The target is a DUF192 domain-containing protein from Thermincola.

Target sequence: MYIVNTSAGMVLANKVKVADKWLTRLVGLLNRKNFFAGEALLIKPCKGVHTCFMRFPIDVLFLDMNNAIIGIYKNLPPFRCTKVFSRAFQVVELPAGTVEKTGTKLGDKITIESN

Starting minibinder: NEEDEEAVEILVESFVEAATRAVKEGNVEALKTYSAQTLILAKRVEAEAEEEEEEEMDEEERKLRAAVIALLKKMAATGYKLYLIVLKKKKKNQ

Backbone model:
């Protein structure tokens, strides 16, 4: 599974896990000590993210129903809750620095591709 | 079930590790932040559970969600108590 920023022409992740159950969405990355380039967590449905008890910062993309980016948090530290994005349908969590490195911006289009 | 038990254990262990580190370091601002943000999370999770229209949610699932919400609130309260303890200790040492 690939997550691609088609507006920027950049692959954001090629090792994607999905959290689509209530408790797995809550736990997210809490069982992780690290989060490396090429990895991502896709959370669906999701309108707000937390980093409570996390061990590392992350980048966060909020996607609307058309997979346009409507919210970005760069280098979100542990123990934060984002605002709620009422129009968000799903969220991509990425290693901190991915958004800056890829030139990813608000309004960019995301494509989620099966291999 | 085992997956749910493992997820709850991860949540508890993550709290204990973060809180223990902040106490050991005397980091009063971290403890205050941990408590406040955990309470925000608990309230959001509670509100989401109340708004979900799940006619087929069984009683076991409902109990699990209630237990997790209660646990998050307890973690926030514990974090706040630790914040007060460490804050008081730091003021005494000034």
């Amino acid at each position: 599974m690939y997550i691609v920023n088609t507006s920027a022409g950049m692959v954001l992740a090629n090792k994607v896990k999905v959290a689509d159950k209530w408790l797995t969405r809550l736990v997210g990355l809490l069982n992780r000590k690290n989060f490396f380039a090429g990895e991502a967590l896709l959370i669906k449905p999701c309108k707000g993210v937390h980093t409570c008890f996390m061990r590392f910062p992350i980048d966060v993309l909020f996607l609307d129903m058309n997979n346009a980016i409507i919210g970005i948090y760069k280098n979100l530290p542990p123990f934060r809750c984002t605002k709620v994005f009422s129009r968000a349908f799903q969220v991509v969590e990425l290693p901190a620095g991915t958004v800056e490195k890829t030139g990813t911006k608000l309004g960019d289009k995301i494509t989620i591709e099966s291999n | 079930n085992e997956e749910d038990e493992e997820a709850v254990e991860i949540l508890v262990e993550s709290f204990v590790e973060a809180a223990t580190r902040a106490v050991k370091e005397g980091n009063v601002e971290a403890l205050k932040t941990y408590s406040a943000q955990t309470l925000i999370l608990a309230k959001r999770v509670e509100a989401e559970a109340e708004e979900e229209e799940e006619e087929e949610m069984d009683e076991e699932e409902r109990k699990l969600r209630a237990a997790v919400i209660a646990l998050l609130k307890k973690m926030a309260a514990t974090g706040y108590k630790l914040y007060l303890i460490v804050l008081k200790k730091k003021k005494k040492n000034q």

All structures and outcomes here were computed, and none was measured experimentally.

## Variant 1: D4N+A7Q

D4N+A7Q improved predicted binding over the starting design. Both positions, in the binder's first helix, still touched target Leu23, but the longer Gln7 also reached target Thr24 and Val27. Binder Ser14 gained a hydrogen bond to the backbone of target Leu30. Glutamine's reach may have helped, although the changes were not separated. This variant became the template, the design on which further changes were made.

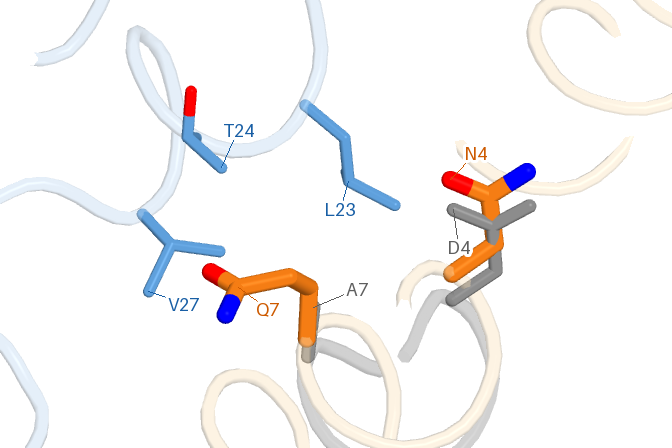
D4N+A7Q beside target Leu23, Thr24 and Val27, with old side chains gray, new ones orange and target residues blue. Dashes in these pictures mark polar contacts in a single prediction; some don't hold up in repeat predictions, and the text doesn't count them.

## Variant 2: I10P+F15Y

I10P+F15Y scored below the template. Binder Tyr15 added target Phe79 to its Phe53 contact, but positions 7 and 10 both lost target Val27. The template's salt bridge from binder Glu3 to target Lys21 also disappeared. Proline lacks a backbone NH and may have distorted the first helix.

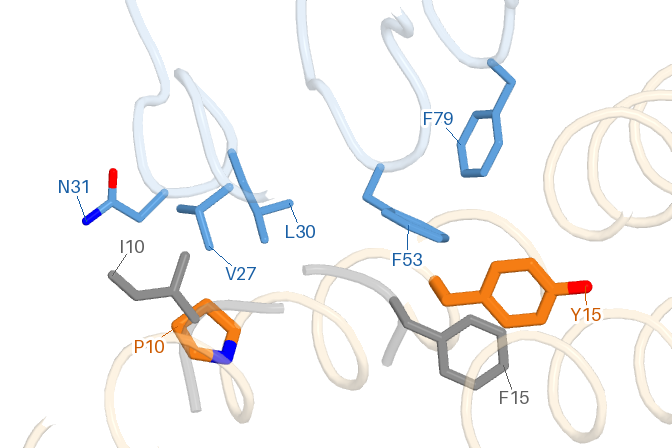
I10P+F15Y with target Val27, Leu30, Asn31, Phe53 and Phe79.

## Variant 3: Q7T

Q7T was predicted to impair binding. Threonine kept target Leu23 and Val27 but missed Thr24, and binder Glu3 lost its salt bridge. A short, branched side chain probably covered this patch less well than glutamine.

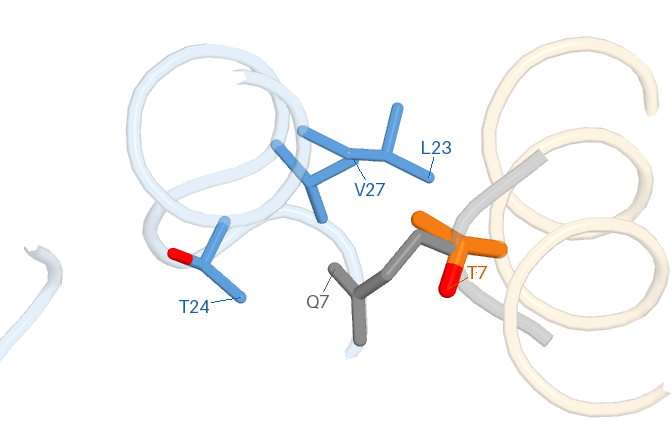
Q7T beside target Leu23, Thr24 and Val27.

## Variant 4: E17L+R44Q

With E17L+R44Q, predicted binding was reduced. Binder Glu17 had formed a salt bridge with target Arg55, which uncharged leucine only grazed. In the second helix, Arg44 had hydrogen-bonded to the backbone of target Thr82, whereas the shorter glutamine merely brushed target Cys81. Either lost polar interaction could have mattered.

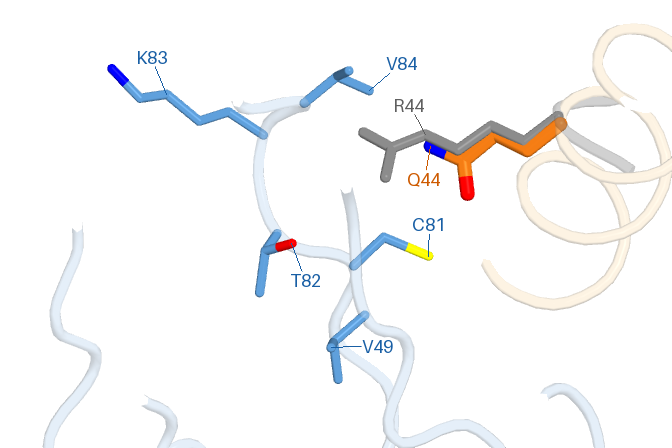
R44Q near target Cys81, Thr82 and Val84.

## Variant 5: Q7Y

The Q7Y variant was predicted to bind more weakly. Tyrosine reached the same target residues as glutamine, but binder Ile10 lost target Val27, and the binder's Glu3 salt bridge and Ser14 hydrogen bond vanished. The ring may have shifted the helix. Together with Q7T, this suggested that position 7 needed reach without bulk.

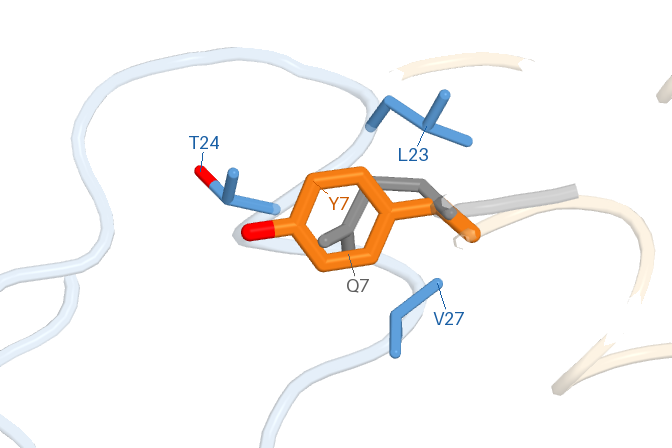
Q7Y against target Leu23, Thr24 and Val27.

## Variant 6: Y34F+R44L

Y34F+R44L, both in the second helix, reduced predicted binding. Binder Phe34 touched target Phe53 in addition to Phe79, and binder Glu48 gained a salt bridge with target Arg25. Leu44, however, made no lasting contact, and losing the bond to target Thr82 plausibly outweighed those gains.

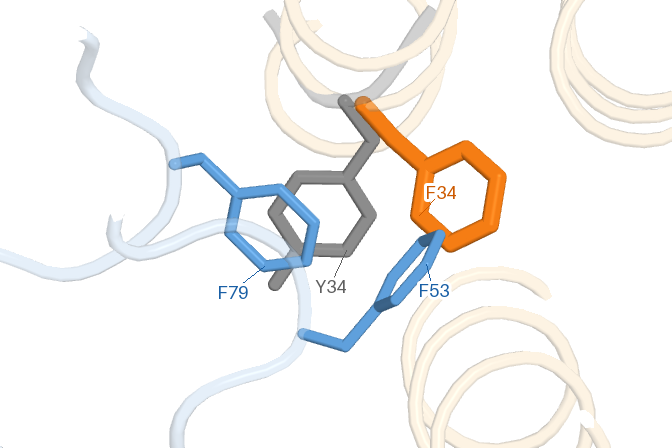
Y34F with target Phe53 and Phe79.

## Variant 7: E17L+I40L

E17L+I40L scored below the template. Binder Leu40 touched target Cys81 just as isoleucine had. Leu17 lay against target Arg55 but could not pair with its charge, making the missing salt bridge the likelier cause, though E17L was never tried alone.

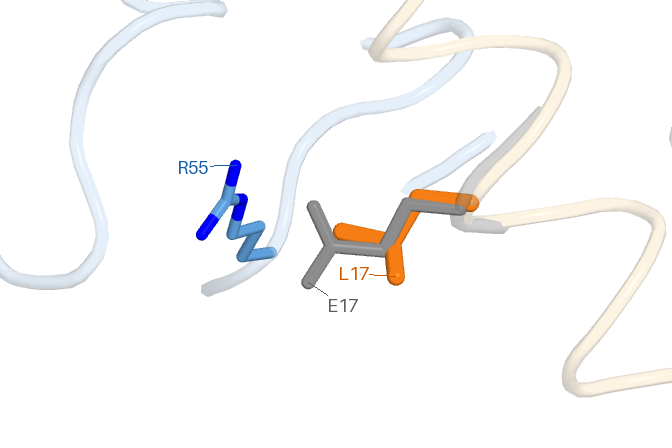
E17L beside target Arg55.

## Variant 8: Q37I+R44Q

Q37I+R44Q was predicted to impair binding severely. Binder Gln37 had rested against target Phe79 and Arg80 while hydrogen-bonding to the Cys81 backbone. Isoleucine exchanged all of that for contact with target Cys52, and Gln44 made no persistent contact. The second helix thus lost its hydrogen bonds to this target loop, which probably explained the large drop.

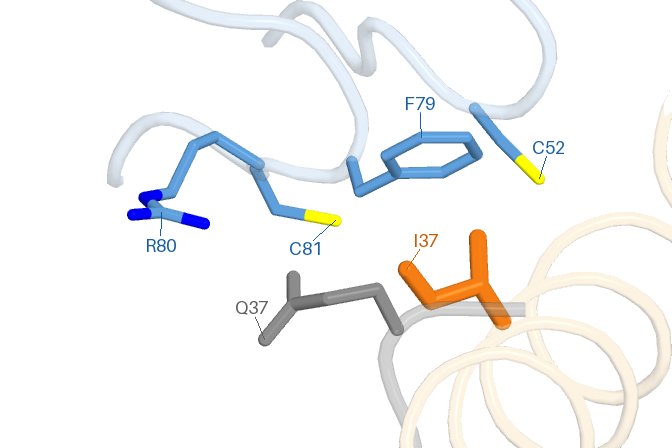
Q37I among target Cys52, Phe79, Arg80 and Cys81.

## Variant 9: A18L+R44H

A18L+R44H greatly reduced predicted binding. Binder Leu18 added target Phe53 to its Phe79 contact, but His44 lost the bond to target Thr82 and only skimmed Cys81. Binder Gln37, although unchanged, also lost its hydrogen bond. Either the larger leucine or the shorter histidine may have disturbed the fit along the loop.

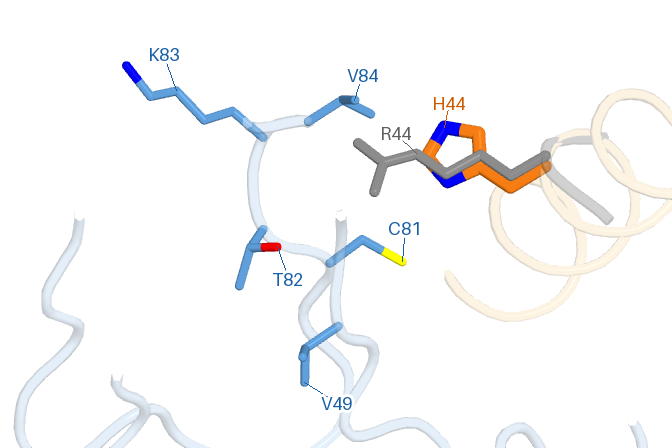
R44H near target Cys81, Thr82 and Val84.

## Variant 10: F15I+T38M

Weaker binding was predicted for F15I+T38M. Both new side chains still met target Phe53, but their neighbors rearranged: binder Leu11 and Ser14 lost that ring, while Ala18 and Tyr34 gained it, and Ala18 left target Phe79. The original shapes apparently fitted better around Phe53.

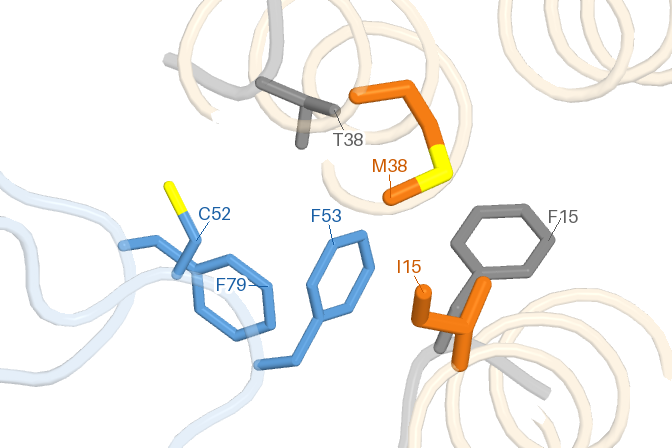
F15I+T38M with target Cys52, Phe53 and Phe79.

## Variant 11: G79L

G79L was predicted to improve binding. Binder Gly79, in the third helix, had made no stable target contact, and leucine just reached target Phe53. So light a touch explained little. Leucine favors helices more than glycine does and may also have filled space behind the interface. The change was carried into the template.

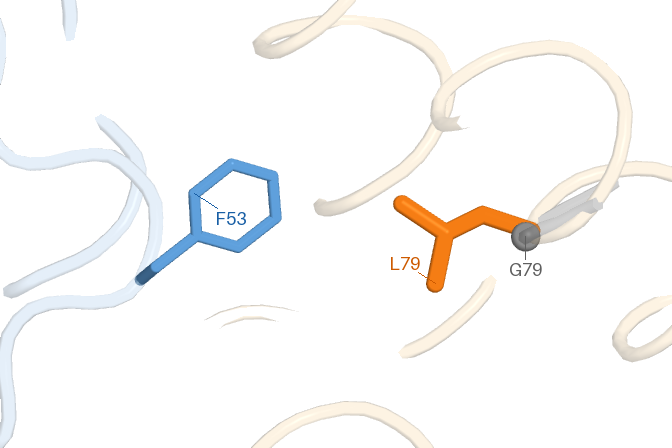
G79L near target Phe53.

## Variant 12: S14E+I40W

S14E+I40W scored far below the new template. Binder Glu14 gave up serine's hydrogen bond to target Leu30 and paired with target Arg55, while binder Glu17 lost that salt bridge. Trp40 still touched target Cys81, but binder Gln37 and Arg44 both lost their bonds to the target backbone. The glutamates may have competed for one partner, and the bulky indole may have pushed the loop away.

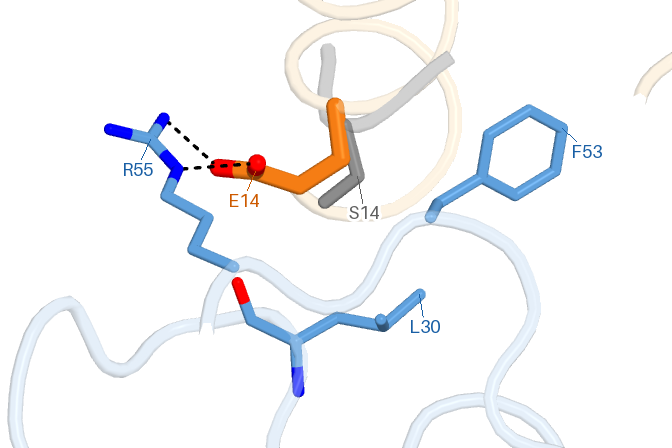
S14E with target Leu30, Phe53 and Arg55.

## Variant 13: T38D+L41I

Predicted binding fell sharply with T38D+L41I. Binder Asp38 remained against target Phe53, while binder Met75 lost that contact. Ile41 kept target His50 and Cys52 but traded Leu26 for Cys81. Burying a carboxylate beside a nonpolar ring was probably costly, though the altered branching at position 41 could have contributed.

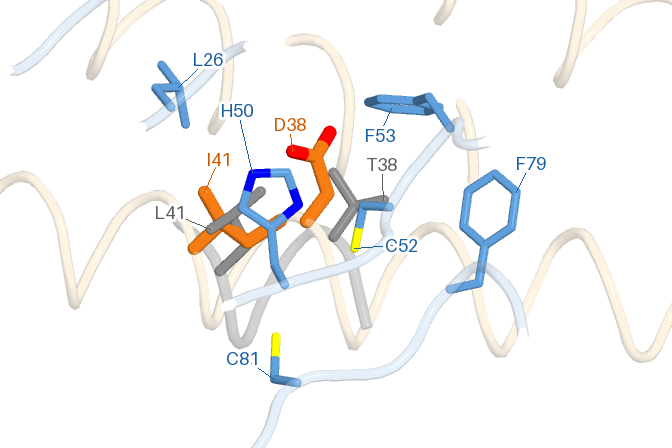
T38D+L41I among target Leu26, His50, Cys52, Phe53 and Cys81.

## Variant 14: R21K+E53A

The R21K+E53A variant was predicted to bind more tightly, and both changes joined the template. Binder positions 21 and 53, in the first and second helices, had no consistent target contact before or after, so the contacts did not explain the gain.

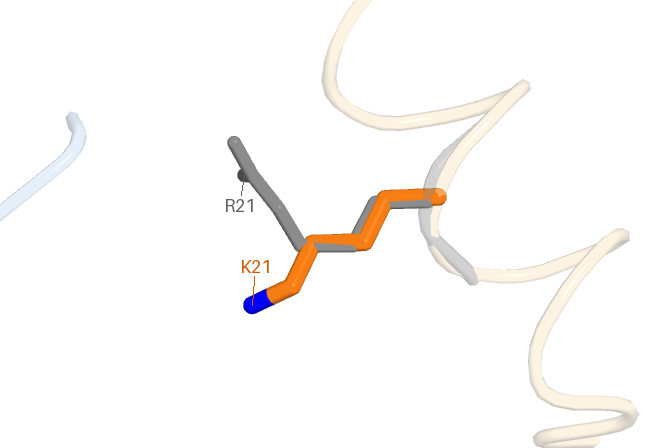
R21K, with no target residue close enough to draw.

## Variant 15: V12K+E13R

V12K+E13R left predicted binding essentially unchanged, and the template was retained. These first-helix positions did not engage the target in either form, which may be why the added positive charge was tolerated.

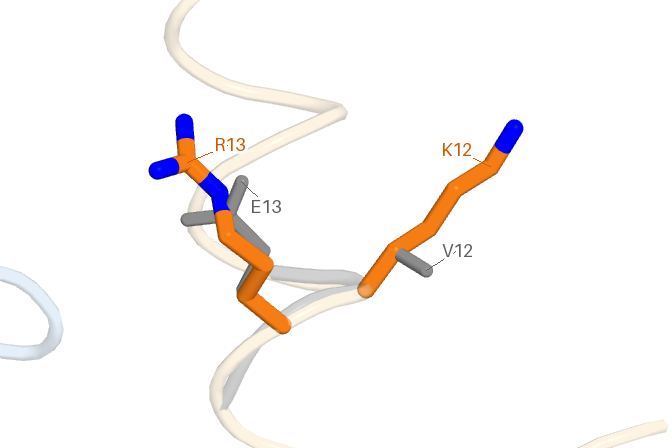
V12K+E13R, with no target residue near enough to show.

## Variant 16: L11T+E61L

L11T+E61L strongly reduced predicted binding. In the third helix, Leu61 made fuller contact with target Trp22 than glutamate had, while binder Thr11 kept target Phe53 and added Leu30. However, binder Glu3, Gln7 and Ile10 lost target Lys21, Thr24 and Val27, respectively. The smaller, more polar threonine may have unsettled the first helix, although its effect was not isolated.

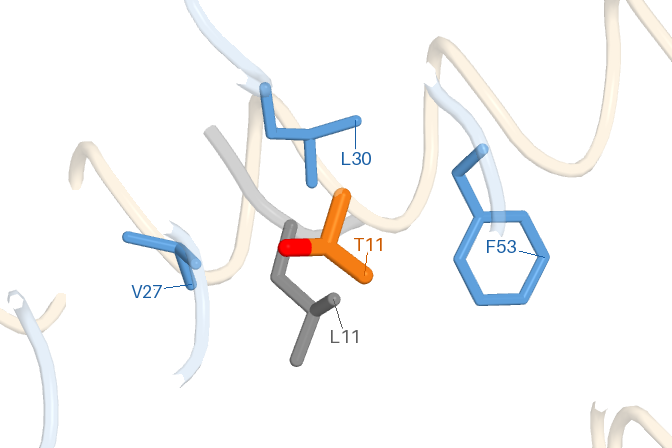
L11T with target Val27, Leu30 and Phe53.

## Variant 17: E48M+L87K

E48M+L87K scored about level with the template and was not kept. Neither binder position, in the second and third helices respectively, held a target contact before or after, consistent with the neutral result.

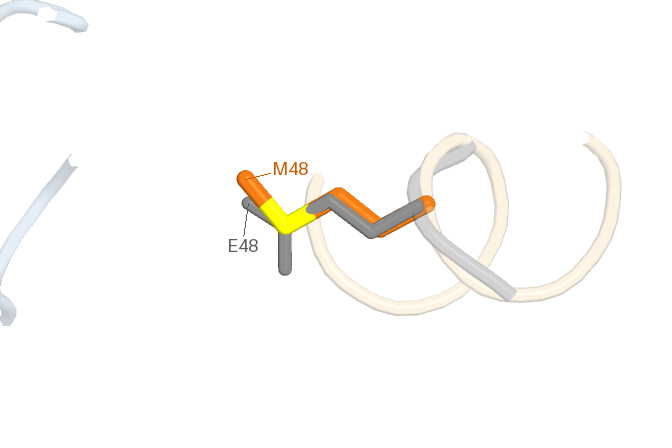
E48M, with no target residue within drawing range.

## The final design and what the predictions favored

The best design was variant 14, which carried D4N+A7Q+R21K+E53A+G79L and scored far above the start.

Final sequence: NEENEEQVEILVESFVEAATKAVKEGNVEALKTYSAQTLILAKRVEAEAEEEAEEEMDEEERKLRAAVIALLKKMAATLYKLYLIVLKKKKKNQ

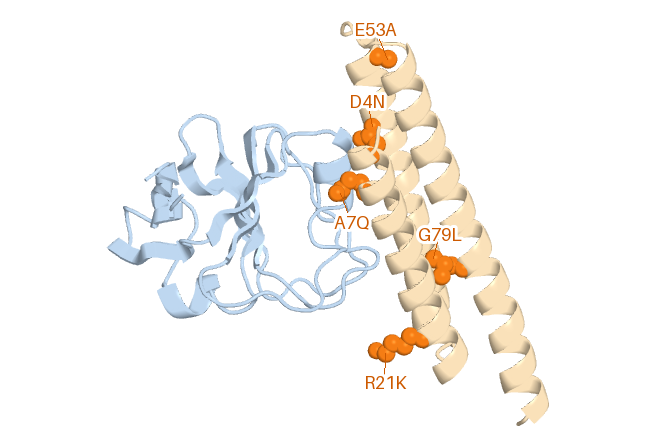
The final complex, with the target pale blue, the binder pale orange and side chains that differ from the start as orange spheres.

The predictions favored a largely nonpolar center. Binder Leu11, Phe15, Thr38 and Met75 surrounded target Phe53, binder Ala18 and Tyr34 met target Phe79, and binder Leu41 lay against target Leu26, His50 and Cys52. Binder Val45, Arg65 and Val68 covered target Trp22, and leucine was preferred to glycine at binder position 79.

Around that center, they favored polar side chains of suitable length. Binder Gln7 spanned target Leu23, Thr24 and Val27, and outscored threonine and tyrosine in direct comparisons. Binder Ser14, Gln37 and Arg44 hydrogen-bonded to the target backbone at Leu30, Cys81 and Thr82, while binder Glu3 and Glu17 paired with target Lys21 and Arg55.

The evidence on what to avoid came mostly from paired changes, so individual blame remained uncertain. The predictions disfavored replacing binder Glu17, Gln37 or Arg44, as well as introducing proline at 10, threonine at 11, an acid at 14 or 38, or tryptophan at 40. Extra nonpolar contact, including at target Trp22, did not make up for lost polar interactions.